# Fitting an antibody to a mixed polar and hydrophobic face of a GIY-YIG domain

This site poses a problem of mixed chemistry. A helix presents a bulky tryptophan among arginines and acidic residues, beside a strand and loop that offer both hydrocarbon and exposed backbone. A binder has to cover the greasy parts without leaving buried polar groups unpaired. The target is a GIY-YIG domain-containing protein from a Candidatus Rokubacteria bacterium, and the binder is an antibody Fv. All structures and binding outcomes here come from computational prediction, with none measured.

Target sequence: MVPWANPTSYTFSRASVLLNAPERSGVYVLHSKTTWVYIGEGENIREQLLQHLDGPNACISVIPDLTFSYELIPSPRRAWRQDELVSGLRPICNPWGR

Starting Fv: VH: EVKLEESGGGLVQPGGSMKLSCAASGFKRGVKMYDWVRQSPEKGLEWVAEIMKLRSKIAIHYAESVKGRFTVSRDDSKSSVYLQMNSLRAEDTGIYYCSGSMFDYWGQGTLVTVSA VL: QVVLTQSPGIMSASPGEKVTITCSASSSSGYVYWFQQKPGTSPKLWIYSLNNVASGVPARFRGSGSGTSYSLTISRMEAEDAATYYCQQEDDDTYTFGGGTKLEIK

Backbone model:
Amino acid sequence: MVPWANPTSYTFSRASVLLNAPERSGVYVLHSKTTWVYIGEGENIREQLLQHLDGPNACISVIPDLTFSYELIPSPRRAWRQDELVSGLRPICNPWGR
Amino acid sequence: EVKLEESGGGLVQPGGSMKLSCAASGFKRGVKMYDWVRQSPEKGLEWVAEIMKLRSKIAIHYAESVKGRFTVSRDDSKSSVYLQMNSLRAEDTGIYYCSGSMFDYWGQGTLVTVSA
Amino acid sequence: QVVLTQSPGIMSASPGEKVTITCSASSSSGYVYWFQQKPGTSPKLWIYSLNNVASGVPARFRGSGSGTSYSLTISRMEAEDAATYYCQQEDDDTYTFGGGTKLEIK
């Protein structure tokens, strides 16, 4: 199940995140039309995505027309899944070393 | 080609002990997560144990039915995972599979028969 | 203790038919997986994270569900789909498998 195979994606906007992102544990991906941008994980996918909309991540914020997708996965395996996906997809905004 | 291969199964009496091995080959970055799953006609598929390495940390979990009797361990220098089974019971009889990377890869299984 | 109940236990389908296999959990975690197993072989991960098909799984397979009720659907049955399908739920640090559904081709 590496790499990412989830075909469903949503516009990365506050309205879309509130409508489509679950308040569930999992891994999420931000992508542009051409590249993987960021992969994160948390106990609440919606909360994490809202924080990215509100917070200053200069790498993410300069990329237009982002979309998001997610996988439901609980702790403790959530961190393993994020690490595997970052290693396999090499998103441009994830820091070195994870 | 990636491969998981179990070994060490056989016939054992109730109360006895047995150690299963699983060797991983062909994985470029090794296998960080291993699970043991067993199967019998009576109980179907049953998860047994998991050992996961994330960076430098190791997490180990067991099914309630085997806690205190089974011990999982790994040796990354040999790309291998082991299942030490003690105080074996008839209900432990089954095919034992080694699975890797959150059930993405499976070995062919090794048969354990616990019978008098 | 979570119990997964699969329905039906055995079923048959003709080529081209839509197939639905259900999995009912006694308590909800929402982290559901599906496995395919053919006689004499190991199980294979088929659907993960509720609705994601595993690598190499035909697009005719789909997972769905919420709460305590989950389904695996084959939009158009093919002969190669004859197998036993198991659901699995992750709960805390453990996993529980359902009893399986044997799917036969008519």
């Amino acid at each position: 199940m590496v790499p990412w195979a989830n075909p469903t994606s949503y516009t990365f906007s506050r309205a879309s995140v509130l409508l489509n992102a679950p308040e569930r544990s999992g891994v999420y991906v931000l992508h542009s039309k051409t590249t993987w941008v960021y992969i994160g994980e948390g106990e609440n996918i919606r909360e994490q995505l809202l924080q990215h909309l509100d917070g200053p991540n200069a790498c993410i914020s300069v990329i237009p027309d982002l979309t998001f997708s997610y996988e439901l996965i609980p702790s403790p395996r959530r961190a393993w899944r994020q690490d595997e996906l970052v290693s396999g997809l090499r998103p441009i905004c994830n820091p070195w070393g994870r | 080609e990636v491969k998981l291969e179990e070994s060490g199964g056989g016939l054992v009496q109730p109360g006895g002990s047995m150690k299963l091995s699983c060797a991983a080959s062909g994985f470029k970055r090794g296998v960080k997560m291993y699970d043991w799953v067993r199967q019998s006609p009576e109980k179907g598929l049953e998860w047994v144990a998991e050992i996961m390495k994330l960076r430098s940390k190791i997490a180990i979990h067991y099914a309630e039915s085997v806690k205190g009797r089974f011990t999982v361990s790994r040796d990354d220098s040999k790309s291998s995972v082991y299942l030490q089974m003690n105080s074996l019971r008839a209900e432990d009889t089954g095919i034992y599979y080694c699975s890797g990377s959150m059930f993405d890869y499976w070995g062919q299984g090794t048969l354990v028969t616990v019978s008098a | 203790q979570v119990v997964l109940t699969q329905s039906p236990g055995i079923m048959s389908a003709s080529p081209g038919e839509k197939v639905t296999i259900t999995c009912s959990a006694s308590s909800s975690s929402g982290y559901v997986y599906w496995f395919q197993q053919k006689p004499g072989t190991s199980p294979k991960l088929w659907i993960y994270s509720l609705n994601n098909v595993a690598s190499g799984v035909p697009a005719r397979f789909r997972g769905s569900g919420s709460g305590t009720s989950y389904s695996l659907t084959i939009s158009r049955m093919e002969a190669e789909d004859a197998a036993t399908y198991y659901c699995q739920q992750e709960d805390d640090d453990t996993y529980t498998f359902g009893g399986g559904t044997k799917l036969e081709i008519k």

Heavy- and light-chain residues carry the prefixes H: and L:, and unprefixed residues belong to the target. Numbering runs sequentially along each chain, without an antibody numbering scheme. Each variant is built on and compared with the template, the best design so far.

Initially, the heavy chain packs around W80 on the helix, H:E50 and L:E90 form salt bridges with R77, and the light chain lies along L72, I73 and P74.

## H:L54R, H:M102L, L:Y31H and L:Y95W

Together, H:L54R, H:M102L, L:Y31H and L:Y95W appear strongly detrimental to predicted binding. In the template, H:L54 covers A79 and D83, H:M102 touches M1, I73, R77 and W80, L:Y31 rests on L72 through P74, and L:Y95 hydrogen-bonds to R77. The variant has no reliable docked structure, so the damage cannot be traced to one mutation.

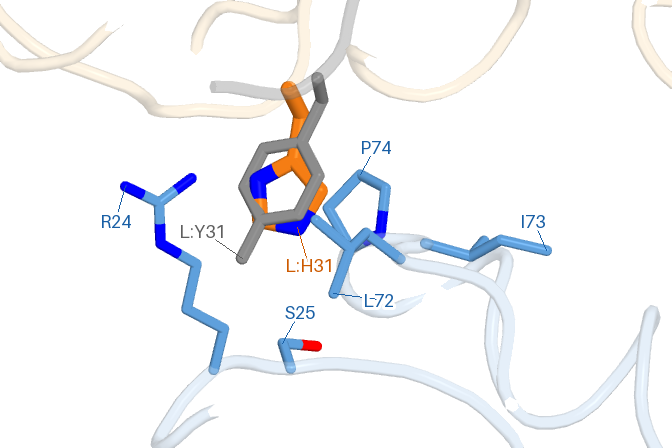
L:Y31H beside R24, S25, L72, I73 and P74, with the old side chain gray, the new one orange and target residues blue. In every panel, a dashed line is a polar contact in that particular model; the discussion ignores those that don't recur across predictions.

## H:M33I, H:D104P and L:Y33L

For the variant with H:M33I, H:D104P and L:Y33L, modelled binding is far weaker than the template's, and its placement is uncertain. H:M33 in CDR-H1 normally packs against R77 and W80, while H:D104 in CDR-H3 hydrogen-bonds to the M1 backbone. Proline cannot reproduce that side-chain bond, which may contribute. L:Y33 has no persistent target contact to lose.

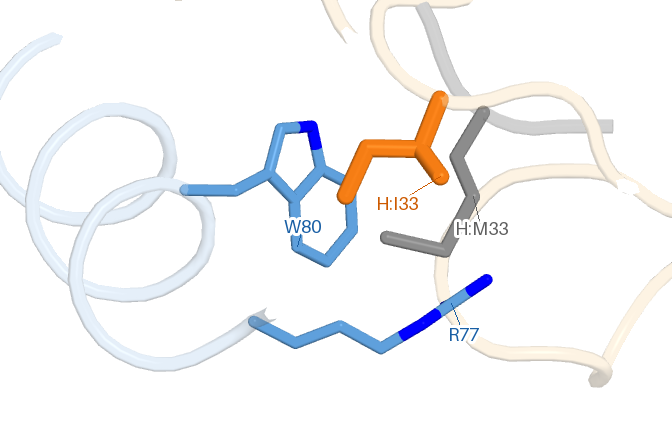
H:M33I with R77 and W80.

## H:S101I, L:S49G, L:D93Y and L:Y95R

With H:S101I, L:S49G, L:D93Y and L:Y95R, much predicted affinity is lost, and no dependable complex emerges. The original serines touch W80 and the L72 backbone, respectively, while the two CDR-L3 residues hydrogen-bond to R77. An arginine beside R77 could be repelled, and isoleucine could crowd W80, but neither effect is isolated.

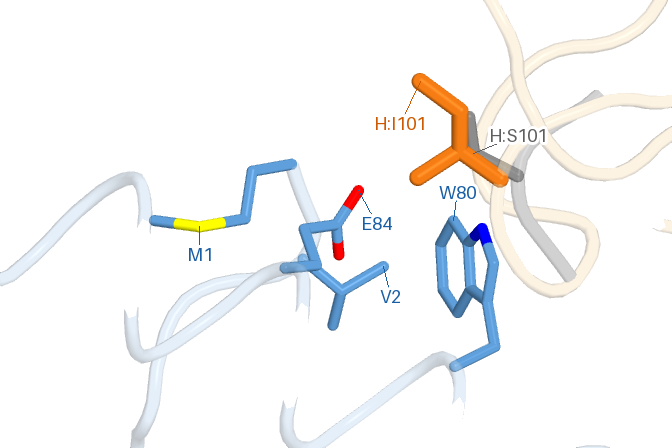
H:S101I with M1, V2, W80 and E84.

## H:E50W, H:D104V and L:S49W

The combination of H:E50W, H:D104V and L:S49W looks highly unfavorable for computed binding. The model cannot settle on an orientation. Hydrophobic side chains replace the polar partners of R77 and of the M1 and L72 backbones, plausibly adding bulk while leaving those groups unsatisfied.

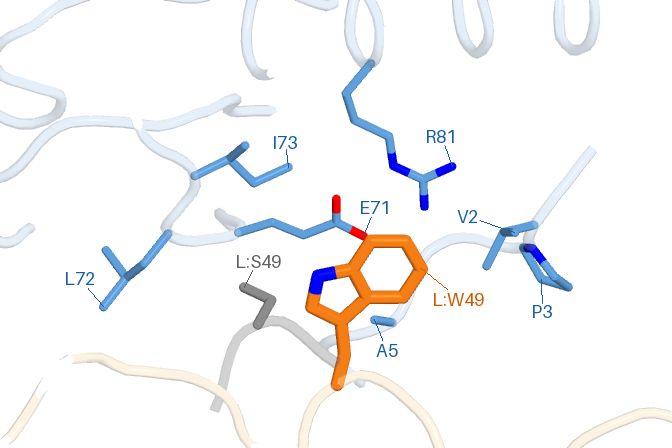
L:S49W with nearby E71, L72, I73 and R81.

## H:D104S

The H:D104S variant is predicted to bind more weakly than the template. Serine keeps the hydrogen bond to the M1 backbone but no longer packs against that residue. H:K32 also loses its salt bridge with E84, while L:Y48 and L:S49 gain packing on E71 and L72. The hydrogen bond alone seems insufficient, so aspartate's shape or charge probably matters too.

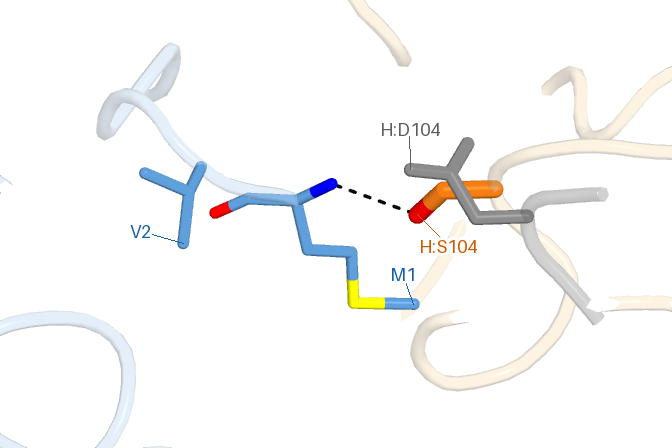
H:D104S with M1 and V2.

## H:R55L, L:G30N and L:Y31V

As a result of H:R55L, L:G30N and L:Y31V, expected affinity drops sharply, leaving no trustworthy binding geometry. Removing H:R55 should relieve its like-charge approach to R98, but any benefit is hidden. In CDR-L1, L:G30 only grazes R24 and L72, and valine probably lacks the reach of L:Y31 across L72, I73 and P74.

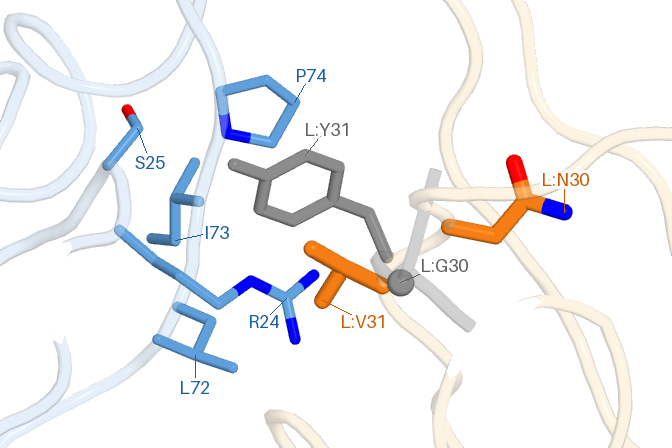
L:Y31V and L:G30N with R24, S25, L72, I73 and P74.

## L:Y31D

On its own, L:Y31D appears detrimental to predicted binding. Aspartate retains L72 but gives up I73 and P74. The backbone hydrogen bond from L:S29 to R24 also goes, as does the packing of L:N52 on N6. I infer that tyrosine's broad ring covers this hydrophobic stretch, and helps seat the light chain, in a way a short carboxylate cannot.

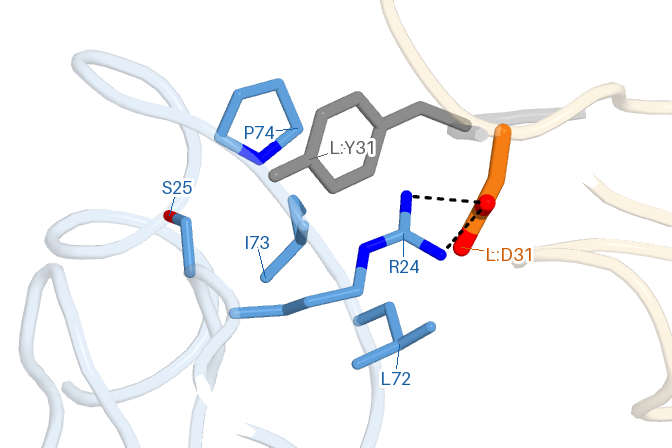
L:Y31D with R24, S25, L72, I73 and P74.

## H:M102D, L:G30W and L:Y31W

When H:M102D, L:G30W and L:Y31W are combined, computed binding falls far below the template's. No credible arrangement is found. Aspartate puts a charge where methionine packs against I73 and W80, and adjacent tryptophans may overfill the space near L72. Either could be responsible, so this says little about tryptophan at L:31 alone.

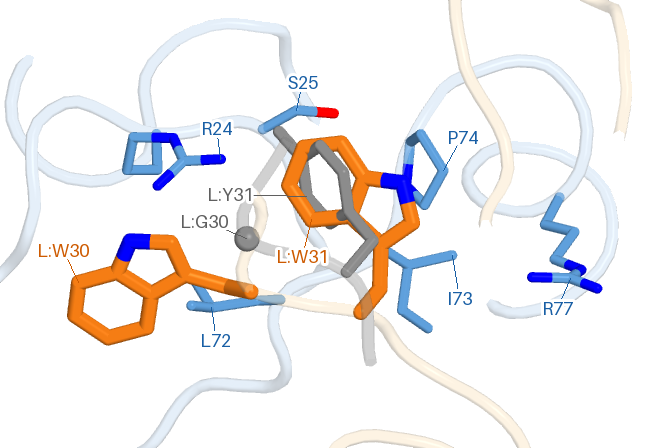
L:Y31W and L:G30W with R24, L72, I73, P74 and R77.

## H:M102L

With H:M102L alone, predicted affinity is gained, and this variant becomes the template. Leucine keeps W80 but drops methionine's contacts with M1, I73 and R77. Elsewhere, H:L54 reaches W80 and L:Y48 reaches E71, while the H:K32–E84 salt bridge and L:N52–N6 packing disappear.

These contacts do not readily explain the gain, although a less flexible hydrophobic side chain may seat better against the indole. The same mutation was in the first variant, which shows how a combination can conceal a useful change.

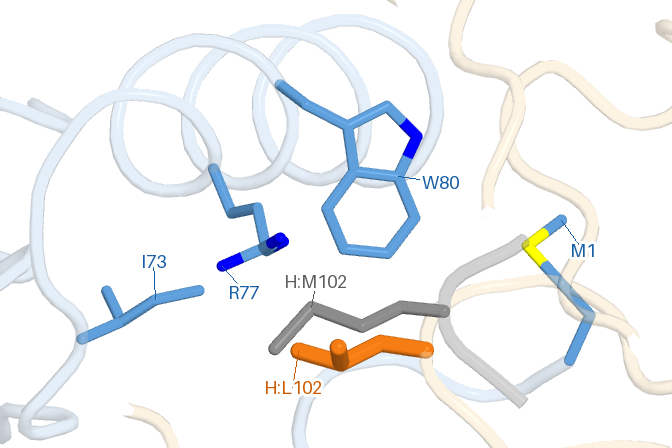
H:M102L with M1, I73, R77 and W80.

## H:M33L, H:M52I, H:R55G and H:S101G

The set H:M33L, H:M52I, H:R55G and H:S101G appears unfavorable for modelled binding. H:L33 keeps W80 but loses R77, and H:I52 in CDR-H2 trades W80 for R77 while retaining P76. Glycine at H:55 removes the salt bridge that arginine makes with D83 in this template, although H:K32 picks one up. H:G101 only brushes W80 and M1. Thinner coverage of W80 is a possible cause.

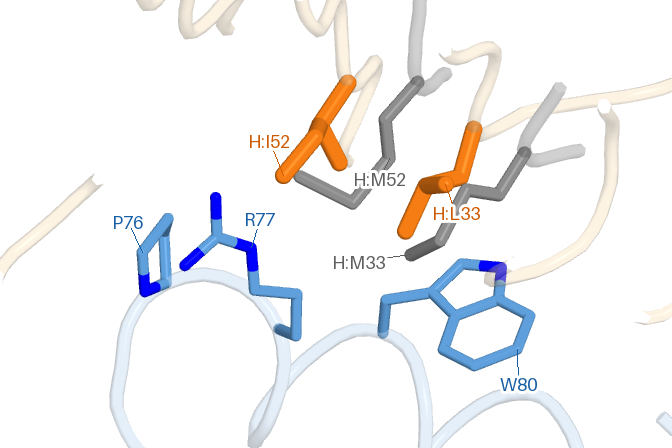
H:M52I and H:M33L with P76, R77 and W80.

## H:R29H, H:K32I and L:S29L

The variant carrying H:R29H, H:K32I and L:S29L is expected to bind much more weakly than the template. Beforehand, H:R29 packs on S87, H:K32 skims W80 and E84, and L:S29 bonds to R24 through its backbone. The new complex is too uncertain to read, and these modest contacts hardly explain so large a decline.

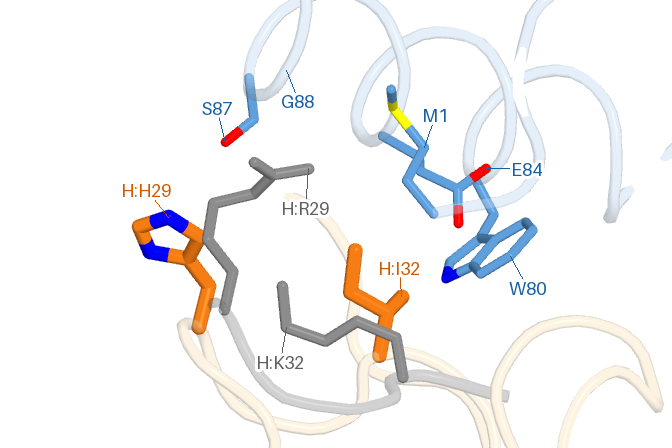
H:R29H and H:K32I with M1, W80, E84, S87 and G88.

## H:M33L, H:L54T and L:N52I

Following H:M33L, H:L54T and L:N52I, predicted affinity rises, and all three pass into the template. H:L33 again keeps W80 without R77, and the smaller H:T54 keeps A79 without W80. In CDR-L2, where asparagine scarcely reached Y70 and E71, L:I52 packs on A5, N6 and E71. L:Y31 adds R24, and L:Y48 adds A5. Better light-chain packing is an attractive explanation, but the credit belongs to the set.

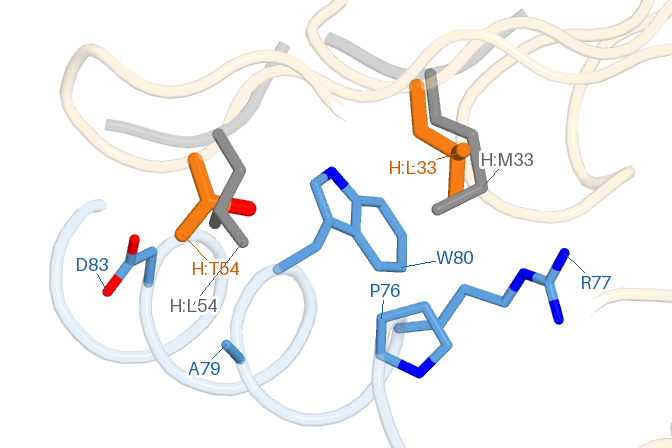
H:L54T and H:M33L with P76, R77, A79, W80 and D83.

## H:R29H, H:L33Y, L:V53I and L:T94Q

Jointly, H:R29H, H:L33Y, L:V53I and L:T94Q appear very harmful to predicted binding. H:Y33 packs on W80 and E84 and hydrogen-bonds to the backbones of W80 and R81, and H:K32, H:T54 and H:A59 also gain packing. However, H:M52 leaves P76, H:T54 leaves A79, H:S101 leaves W80, and H:H29 no longer holds S87. Both light-chain positions remain marginal. The larger ring may shift the heavy chain along the helix, buying new bonds at the expense of the existing fit.

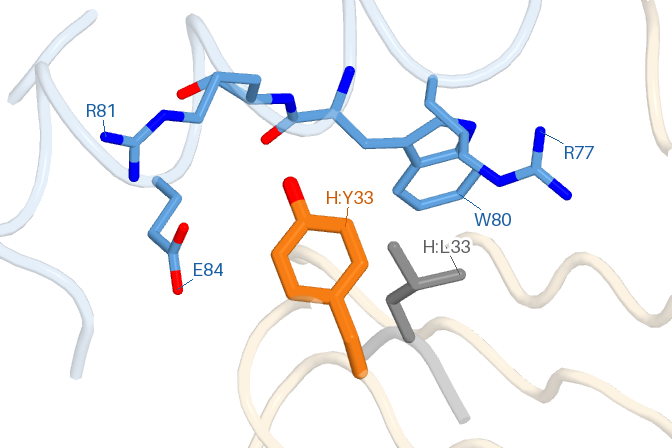
H:L33Y with R77, W80, R81 and E84.

## H:G30P, H:M52I, H:F103Y and L:E90D

For the H:G30P, H:M52I, H:F103Y and L:E90D variant, modelled binding is stronger than the template's, and all four mutations are carried forward. H:F103 had no stable target contact, whereas H:Y103 packs on R77 and hydrogen-bonds to it. The shorter L:D90 stops packing on R77 but keeps the salt bridge and its P74 contact. H:D35 now also pairs with R77, H:L102 packs against it, and H:T54 reaches W80.

H:I52 preserves methionine's contacts with P76, R77 and W80, and H:30 stays clear of the target as glycine or proline. The L:Y95–R77 and L:Y48–E71 hydrogen bonds are lost. A better enclosure for R77 probably explains the gain, though no mutation is tested separately.

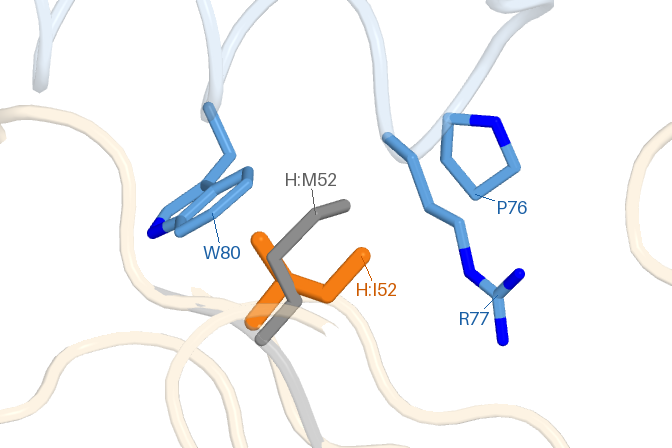
H:M52I with P76, R77 and W80.

## H:S101A, L:Y48I, L:S49N and L:Y95S

After H:S101A, L:Y48I, L:S49N and L:Y95S, computed affinity falls steeply. H:A101 and L:N49 preserve their predecessors' contacts with W80 and L72. However, framework residue L:I48 loses E71 and only grazes M1, and L:S95 abandons R77. H:Y103 also stops packing on R77, and L:Y31 loses S25, while H:A59 gains P76. Removing the two tyrosine rings is the likeliest cause.

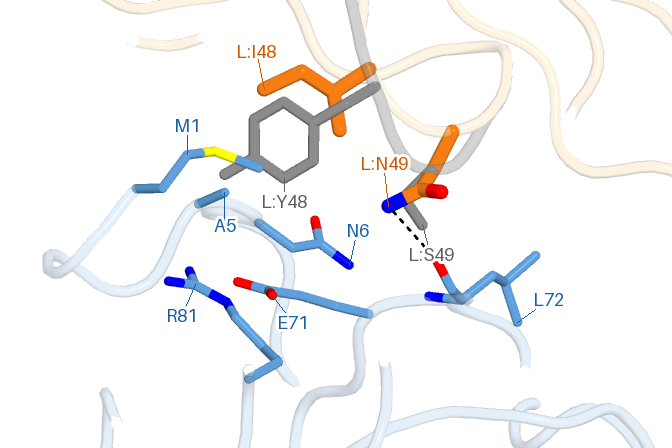
L:Y48I and L:S49N with M1, A5, N6, E71, L72 and R81.

## What this target asks of a binder

The best design carries H:G30P, H:M33L, H:M52I, H:L54T, H:M102L, H:F103Y, L:N52I and L:E90D. It is predicted to bind far better than the starting Fv, with a confidently modelled interface.

Final Fv: VH: EVKLEESGGGLVQPGGSMKLSCAASGFKRPVKLYDWVRQSPEKGLEWVAEIIKTRSKIAIHYAESVKGRFTVSRDDSKSSVYLQMNSLRAEDTGIYYCSGSLYDYWGQGTLVTVSA VL: QVVLTQSPGIMSASPGEKVTITCSASSSSGYVYWFQQKPGTSPKLWIYSLNIVASGVPARFRGSGSGTSYSLTISRMEAEDAATYYCQQDDDDTYTFGGGTKLEIK

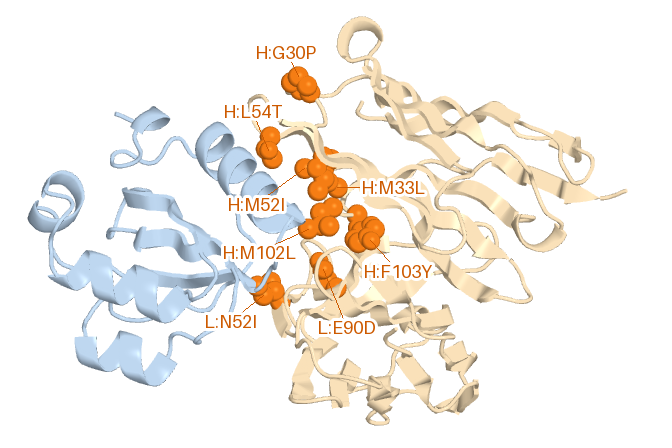
The final complex, with the target pale blue, the binder pale orange and side chains changed from the start as orange spheres.

The predictions favor enclosing R77 with carboxylates at H:35, H:50 and L:90 and tyrosines at H:103 and L:95. Around W80 and neighboring P76 and A79, they favor moderate aliphatic side chains at H:33, H:52 and H:102, with smaller threonine and serine at H:54 and H:101.

At the margins, they favor tyrosine at L:31 across R24, S25 and L72 through P74, and aspartate at H:104 against M1. The best design also places L:Y48 on M1 and E71, L:S49 at the L72 backbone, and L:I52 on A5 and N6.

Single mutations support only leucine at H:102, aspartate at H:104 and tyrosine at L:31, so the other preferences are more tentative. The predictions argue against shrinking the interface tyrosines, stripping R77 of acidic partners, or forcing large side chains against W80, even when they make new hydrogen bonds.